The binder covers a patch of a thioredoxin family protein from a Betaproteobacteria bacterium, where acidic side chains on a helix lie beside loops bearing hydrophobic ones. The binder is a nanobody of 124 residues, numbered sequentially along its chain rather than by an antibody scheme. All structures and binding effects described here come from computation, not measurement.

Target sequence: MPRRSSLNSQASTTSPAMPATACIESAMVVVSCLCAEWCDTCVDYRPGFLALAQKFPDAQFRWIDIEDQADEVGDLEVENFPTIRVTRGSEVLFHGTQLPIHAHLERLLEELFARQGK

Starting nanobody: QVQLVESGGGLVQAGGSLRLSCAASRRDLVDYNMAWFRQAPGKEREFVAKIGAFLGITTYGDSVKGRFTISRDNAEYLVYLQMDSLKPEDTAVYYCAAYSYYGSHRNEDDIDYWGQGTQVTVSS

In the starting model, the nanobody's CDR2 loop lies against the target's Asp44 and the stretch from Leu99 to His102. Its CDR3 loop reaches the target's Trp38, Asp40, Thr41, Asn80 and Pro100. Each round makes replacements in the best design so far and is judged against that design.

Round 1. Is the N33I variant affinity-enhancing, affinity-reducing or neutral toward the target?

Result: Predicted to be strongly affinity-reducing. The binder's Asn33, in CDR1, only grazes the target's Asp40 and Thr41, yet with isoleucine no reliable binding pose emerges. So light a contact does not explain so large a loss, though a branched hydrocarbon may sit poorly beside these polar groups. Asn33 stays.

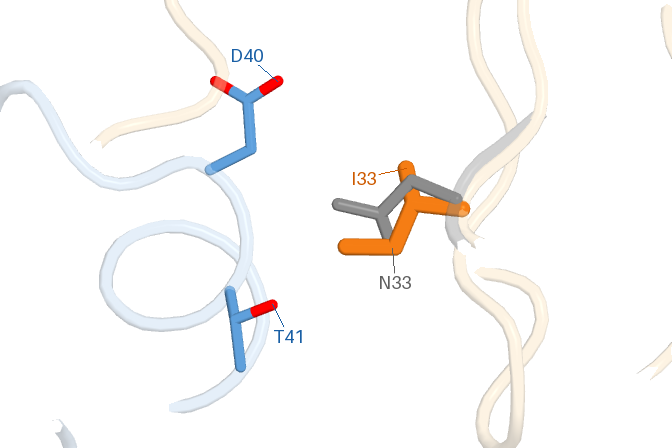
N33I near the target's Asp40 and Thr41, with the variant laid onto the earlier pose, the old side chain gray, the new one orange and target residues blue. The close-ups each come from a single predicted structure, whose polar contacts are dashed; some don't hold up in repeat predictions, and the text doesn't count them.

Round 2. Should I worry that Y99K might wreck binding?

Result: Yes, binding is predicted to worsen greatly. The binder's Tyr99, in CDR3, rests against the target's Asp40 and hydrogen bonds to it. Lysine could in principle pair with that acid, but the variant finds no convincing pose. A flexible chain with a complementary charge seems a poor substitute for a rigid ring that holds its hydroxyl in place. Tyr99 stays.

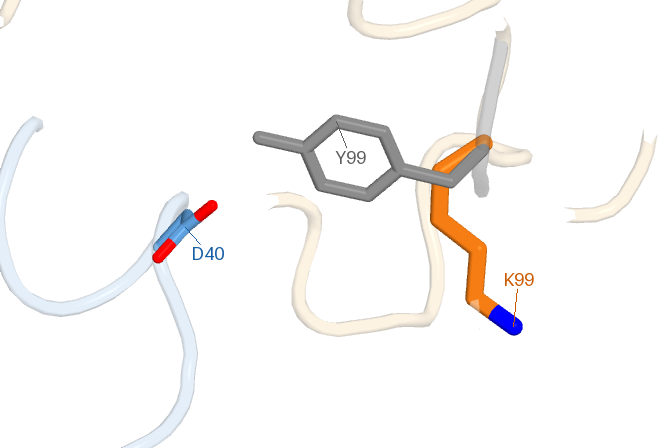
Y99K beside the target's Asp40, with the variant laid onto the earlier pose.

Round 3. Does L55Y compromise recognition of the target?

Result: No, predicted recognition is about the same. The binder's Leu55, in CDR2, nestles against the target's Asp44 and His102. Tyrosine gives up Asp44, lies against Ile101 and His102, and hydrogen bonds to both the backbone and side chain of His102. The gains and losses appear to cancel, and Leu55 is kept.

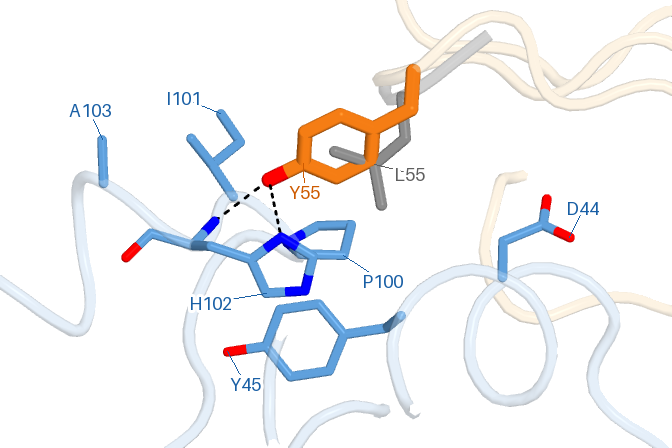
L55Y among target residues including Asp44, Ile101 and His102.

Round 4. Would you class H105W as enhancing, reducing or neutral for affinity?

Result: Reducing, according to the prediction. The binder's His105, in CDR3, leans on the target's Asp40 and hydrogen bonds to it through both backbone and side chain. The tryptophan variant cannot be placed with confidence. Tryptophan also has a hydrogen bond donor, but its larger ring probably cannot reproduce histidine's close polar fit. His105 stays.

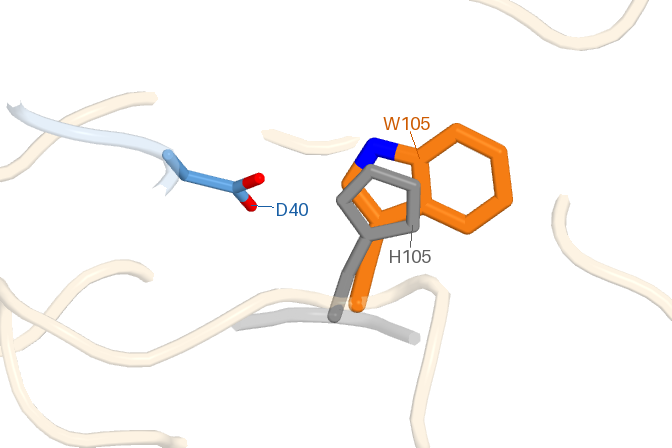
H105W beside the target's Asp40.

Round 5. I'm worried that L55F might ruin binding. Should I be?

Result: Yes, the model predicts much weaker binding. Where the binder's Leu55 meets the target's Asp44 and His102, phenylalanine yields no dependable pose. Ring size alone cannot be the reason, because tyrosine is tolerated. Phenylalanine lacks tyrosine's hydroxyl, which suggests that a ring here needs hydrogen bonds to His102 to make up for displacing leucine. Leu55 stays.

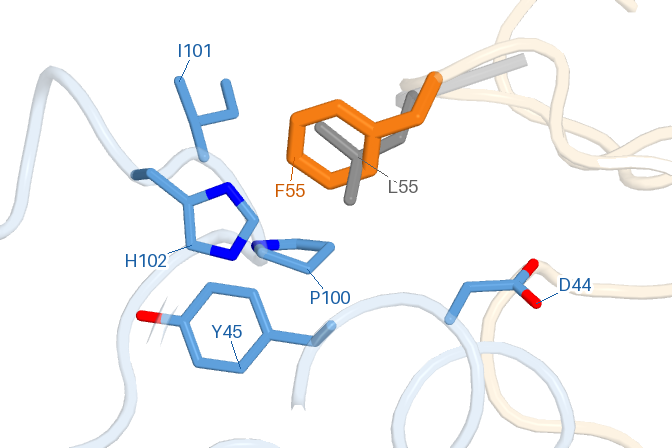
L55F among target residues including Asp44, Ile101 and His102.

Round 6. Is recognition of the target compromised by G103I?

Result: Yes, predicted recognition is severely compromised. The binder's Gly103, in CDR3, forms a backbone-to-backbone hydrogen bond with the target's Asp40, whereas the isoleucine variant has no trustworthy pose. Glycine allows close approach and backbone angles that other residues disfavor, and isoleucine probably disturbs one or both. Gly103 stays.

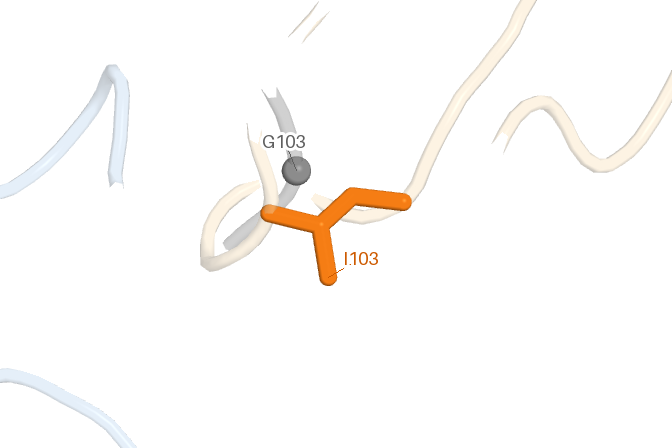
G103I, with no target residue close enough to be drawn.

Round 7. Classify F54V: does it enhance affinity, reduce it or leave it alone?

Result: It is predicted to reduce affinity sharply. The binder's Phe54, in CDR2, spreads across the target's Leu99, Pro100 and Ile101. With valine, the complex is no longer modelled confidently. Valine is hydrophobic too, but likely too small to cover this broad nonpolar stretch. Phe54 stays.

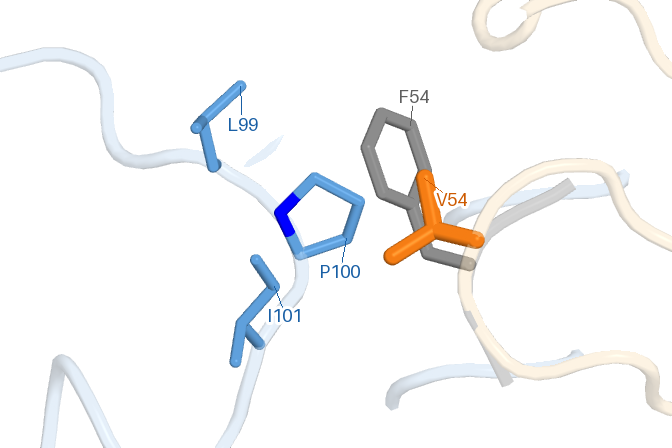
F54V beside the target's Leu99, Pro100 and Ile101.

Round 8. Is there reason to fear that G103V spoils binding?

Result: Yes, computed binding is far worse. The backbone link from the binder's Gly103 to the target's Asp40 again gives way to an uncertain pose. Valine is smaller than isoleucine, but both branch right next to the backbone and restrict its shape. The loop seems to need glycine's freedom or small size, and Gly103 is kept.

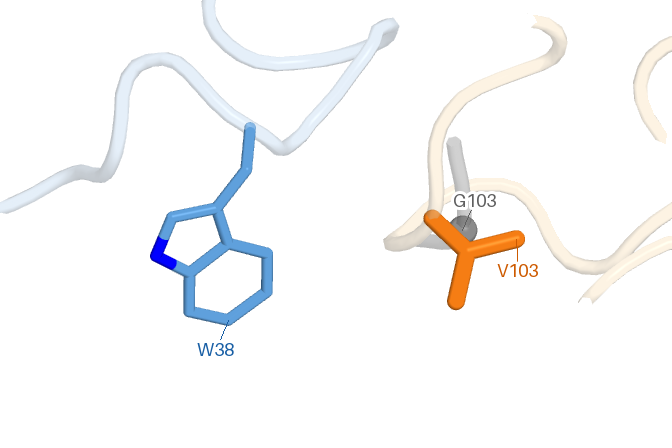
G103V near the target's Trp38.

Round 9. Do F54I and H105F together compromise recognition?

Result: Yes, recognition is expected to suffer badly, and no credible pose is found. The binder loses the ring that covers the target's Leu99 to Ile101, along with the histidine side chain that hydrogen bonds to Asp40. Phenylalanine has no donor to offer that acid. Earlier rounds show that both positions are sensitive, so the loss cannot be assigned to either replacement. Neither is kept.

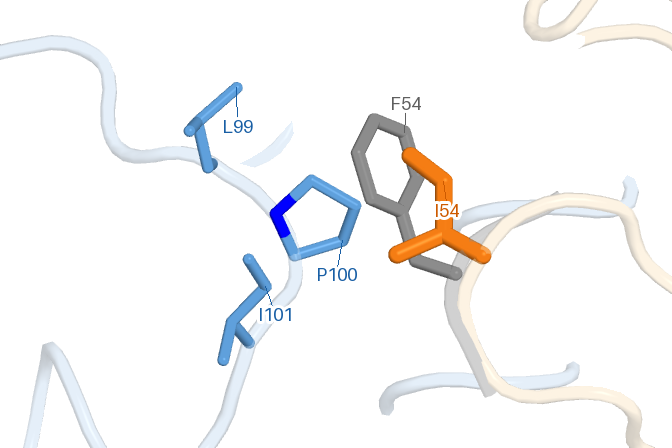
F54I beside the target's Leu99, Pro100 and Ile101.

Round 10. Is Y102N affinity-enhancing, affinity-reducing or neutral?

Result: Affinity-enhancing, by prediction. The binder's Tyr102, in CDR3, simply rests on the target's Asn80. Asparagine instead settles against Phe81 and hydrogen bonds to its backbone. A short amide seems better suited than a bulky ring to reaching the exposed backbone of this target loop. Y102N is carried forward into the best design so far.

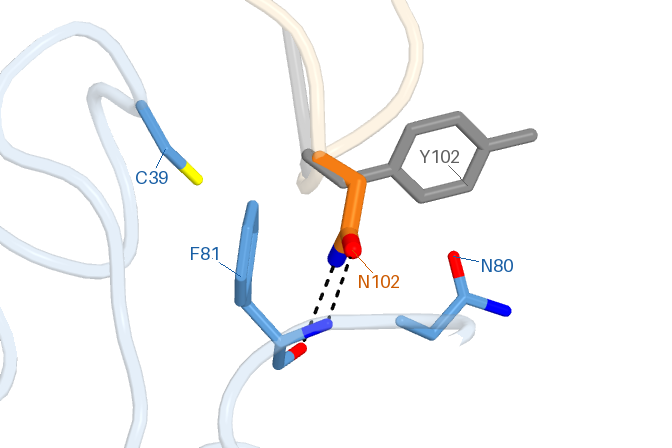
Y102N near the target's Cys39, Asn80 and Phe81.

Round 11. Should I be concerned that Y101P might damage binding?

Result: Yes, binding is predicted to weaken. The binder's Tyr101, in CDR3, presses against the target's Thr41 and Pro100 while its backbone hydrogen bonds to Thr41. Proline keeps that bond but loses the packing, presumably because its ring cannot reach far enough. The binder's Asn102 gains a hydrogen bond to the target's Asn80, which does not make up the difference. Tyr101 stays.

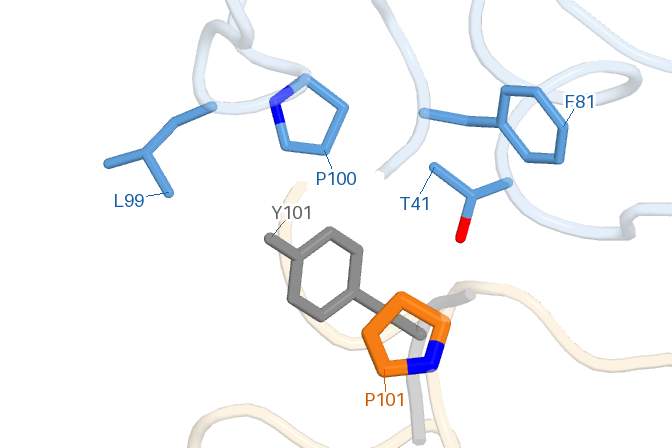
Y101P near the target's Thr41, Phe81, Leu99 and Pro100.

Round 12. Does combining L55I with Y101P compromise recognition?

Result: Yes, modelled recognition is poorer. The binder's Ile55 touches the target's Ile101 in place of Asp44 and His102. Pro101 again keeps only the backbone bond to the target's Thr41, while the binder's Asn102 bonds to Asn80 but stops packing against Phe81. Y101P is unfavorable by itself, so the effect of L55I remains unclear. Both replacements are dropped.

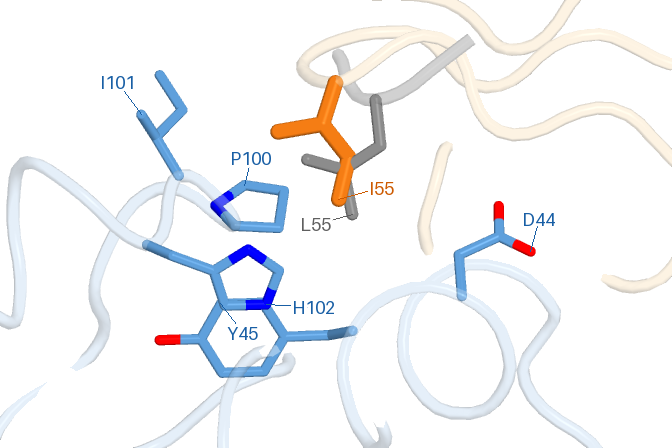
L55I among target residues including Asp44, Ile101 and His102.

Round 13. How would you classify D110W: enhancing, reducing or neutral?

Result: It is predicted to enhance affinity. The binder's Asp110, in CDR3, has no lasting contact with the target, whereas tryptophan reaches the target's Trp38 and lies against it. The large ring probably buries nonpolar surface that a short, charged side chain leaves uncovered. D110W joins Y102N in the best design so far.

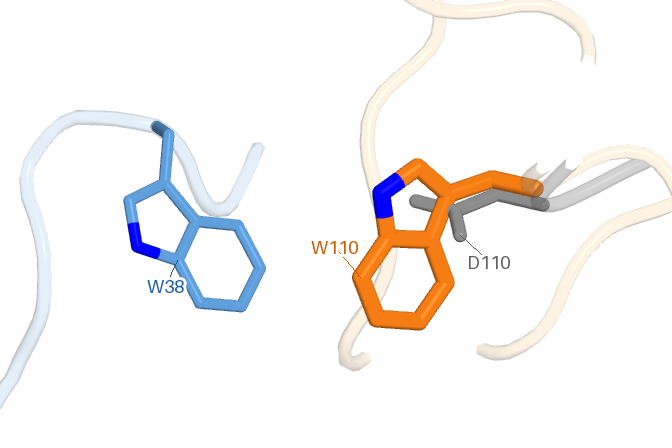
D110W beside the target's Trp38.

Round 14. I'm worried that Y99K with R106L might wreck binding. Should I be?

Result: Yes, the prediction is for far weaker binding, with no well-defined pose. The binder again gives up Tyr99's hydrogen bond and packing with the target's Asp40, while Arg106, also in CDR3, has no consistent contact to lose. Y99K alone causes a large drop in round 2 and could account for this one, so little is learned about R106L. Neither is kept.

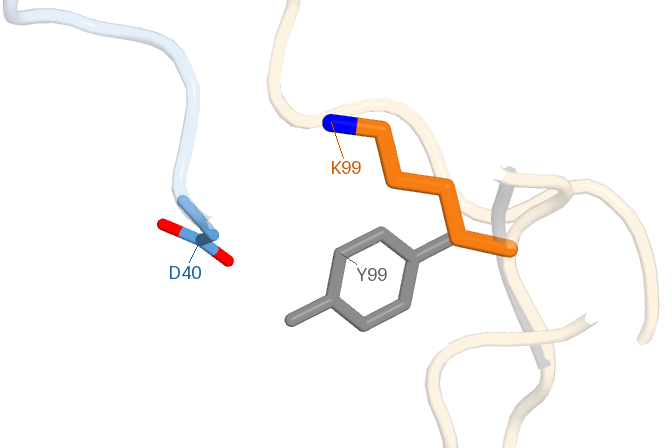
Y99K beside the target's Asp40, with the variant laid onto the earlier pose.

Round 15. Does pairing Y101L with D109E compromise recognition?

Result: No, predicted recognition improves. The binder's Leu101 preserves tyrosine's backbone bond to the target's Thr41 and, unlike proline, its packing on Thr41 and Pro100, so an aromatic ring appears unnecessary. In the same loop, Asp109 has no stable contact and Glu109 merely brushes the target's Arg4. Elsewhere, the binder's Asn33 gains a hydrogen bond to Thr41, and its Asn102 gains one to Asn80. These adjustments may help, but neither replacement is tested alone, so the credit cannot be divided. Both are carried forward.

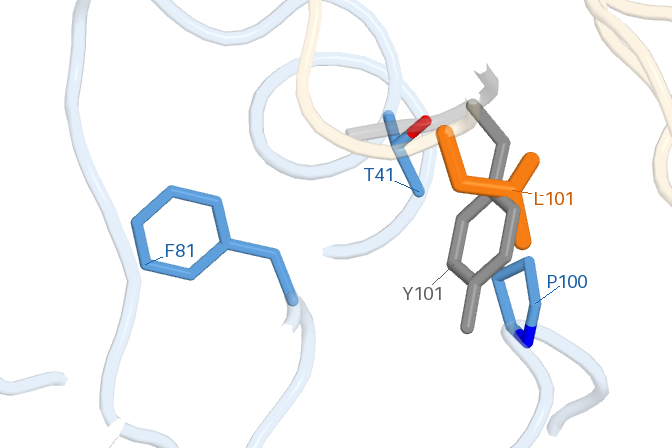
Y101L near the target's Thr41, Phe81 and Pro100, with the old binder laid onto the new pose.

The best design overall carries Y101L, Y102N, D109E and D110W. It is predicted to bind far better than the starting nanobody, and its interface is modelled with confidence.

Final nanobody: QVQLVESGGGLVQAGGSLRLSCAASRRDLVDYNMAWFRQAPGKEREFVAKIGAFLGITTYGDSVKGRFTISRDNAEYLVYLQMDSLKPEDTAVYYCAAYSLNGSHRNEEWIDYWGQGTQVTVSS

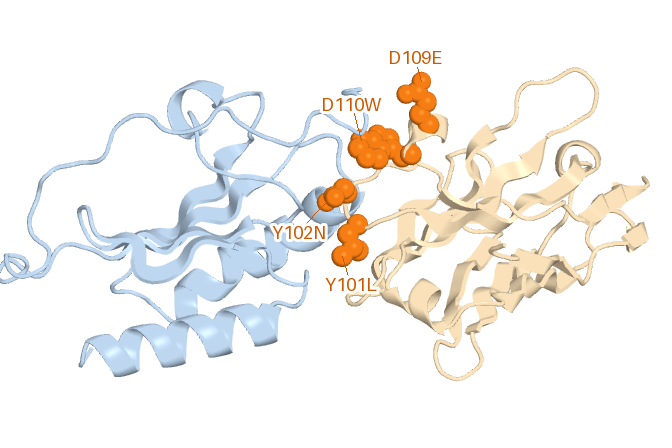
The whole final complex, with the target pale blue, the binder pale orange and the side chains that differ from the start as orange spheres.

The predictions favor a binder that surrounds the target's Asp40 and Thr41 with well-placed hydrogen bonds, from the binder's Asn33, Tyr99 and His105 and the backbones of Gly103 and residue 101. They favor a broad ring at binder position 54 over the target's Leu99 to Ile101, and leucine or tyrosine at 55 beside His102. Position 101 suits a side chain that reaches the target's Thr41 and Pro100, 102 a short amide for Asn80 and Phe81, and 110 a large aromatic against Trp38.

In the final model, the binder's Lys50 also forms a salt bridge with the target's Asp44, its Ile57 rests on the same acid, and its Ser104 bonds to the backbone of Trp38, though none of these is varied. CDR3 also meets the target's Met1, Arg4 and Leu7, including a salt bridge from Asp112 to Arg4, but such a chain end may be mobile and deserves less weight.

On the binder, the predictions argue against isoleucine at 33, a small aliphatic residue at 54, phenylalanine at 55, lysine at 99, proline at 101, branched side chains at 103 and a bulkier ring at 105. They favor preserving the fit around the target's Asp40 while adding contacts at its edges.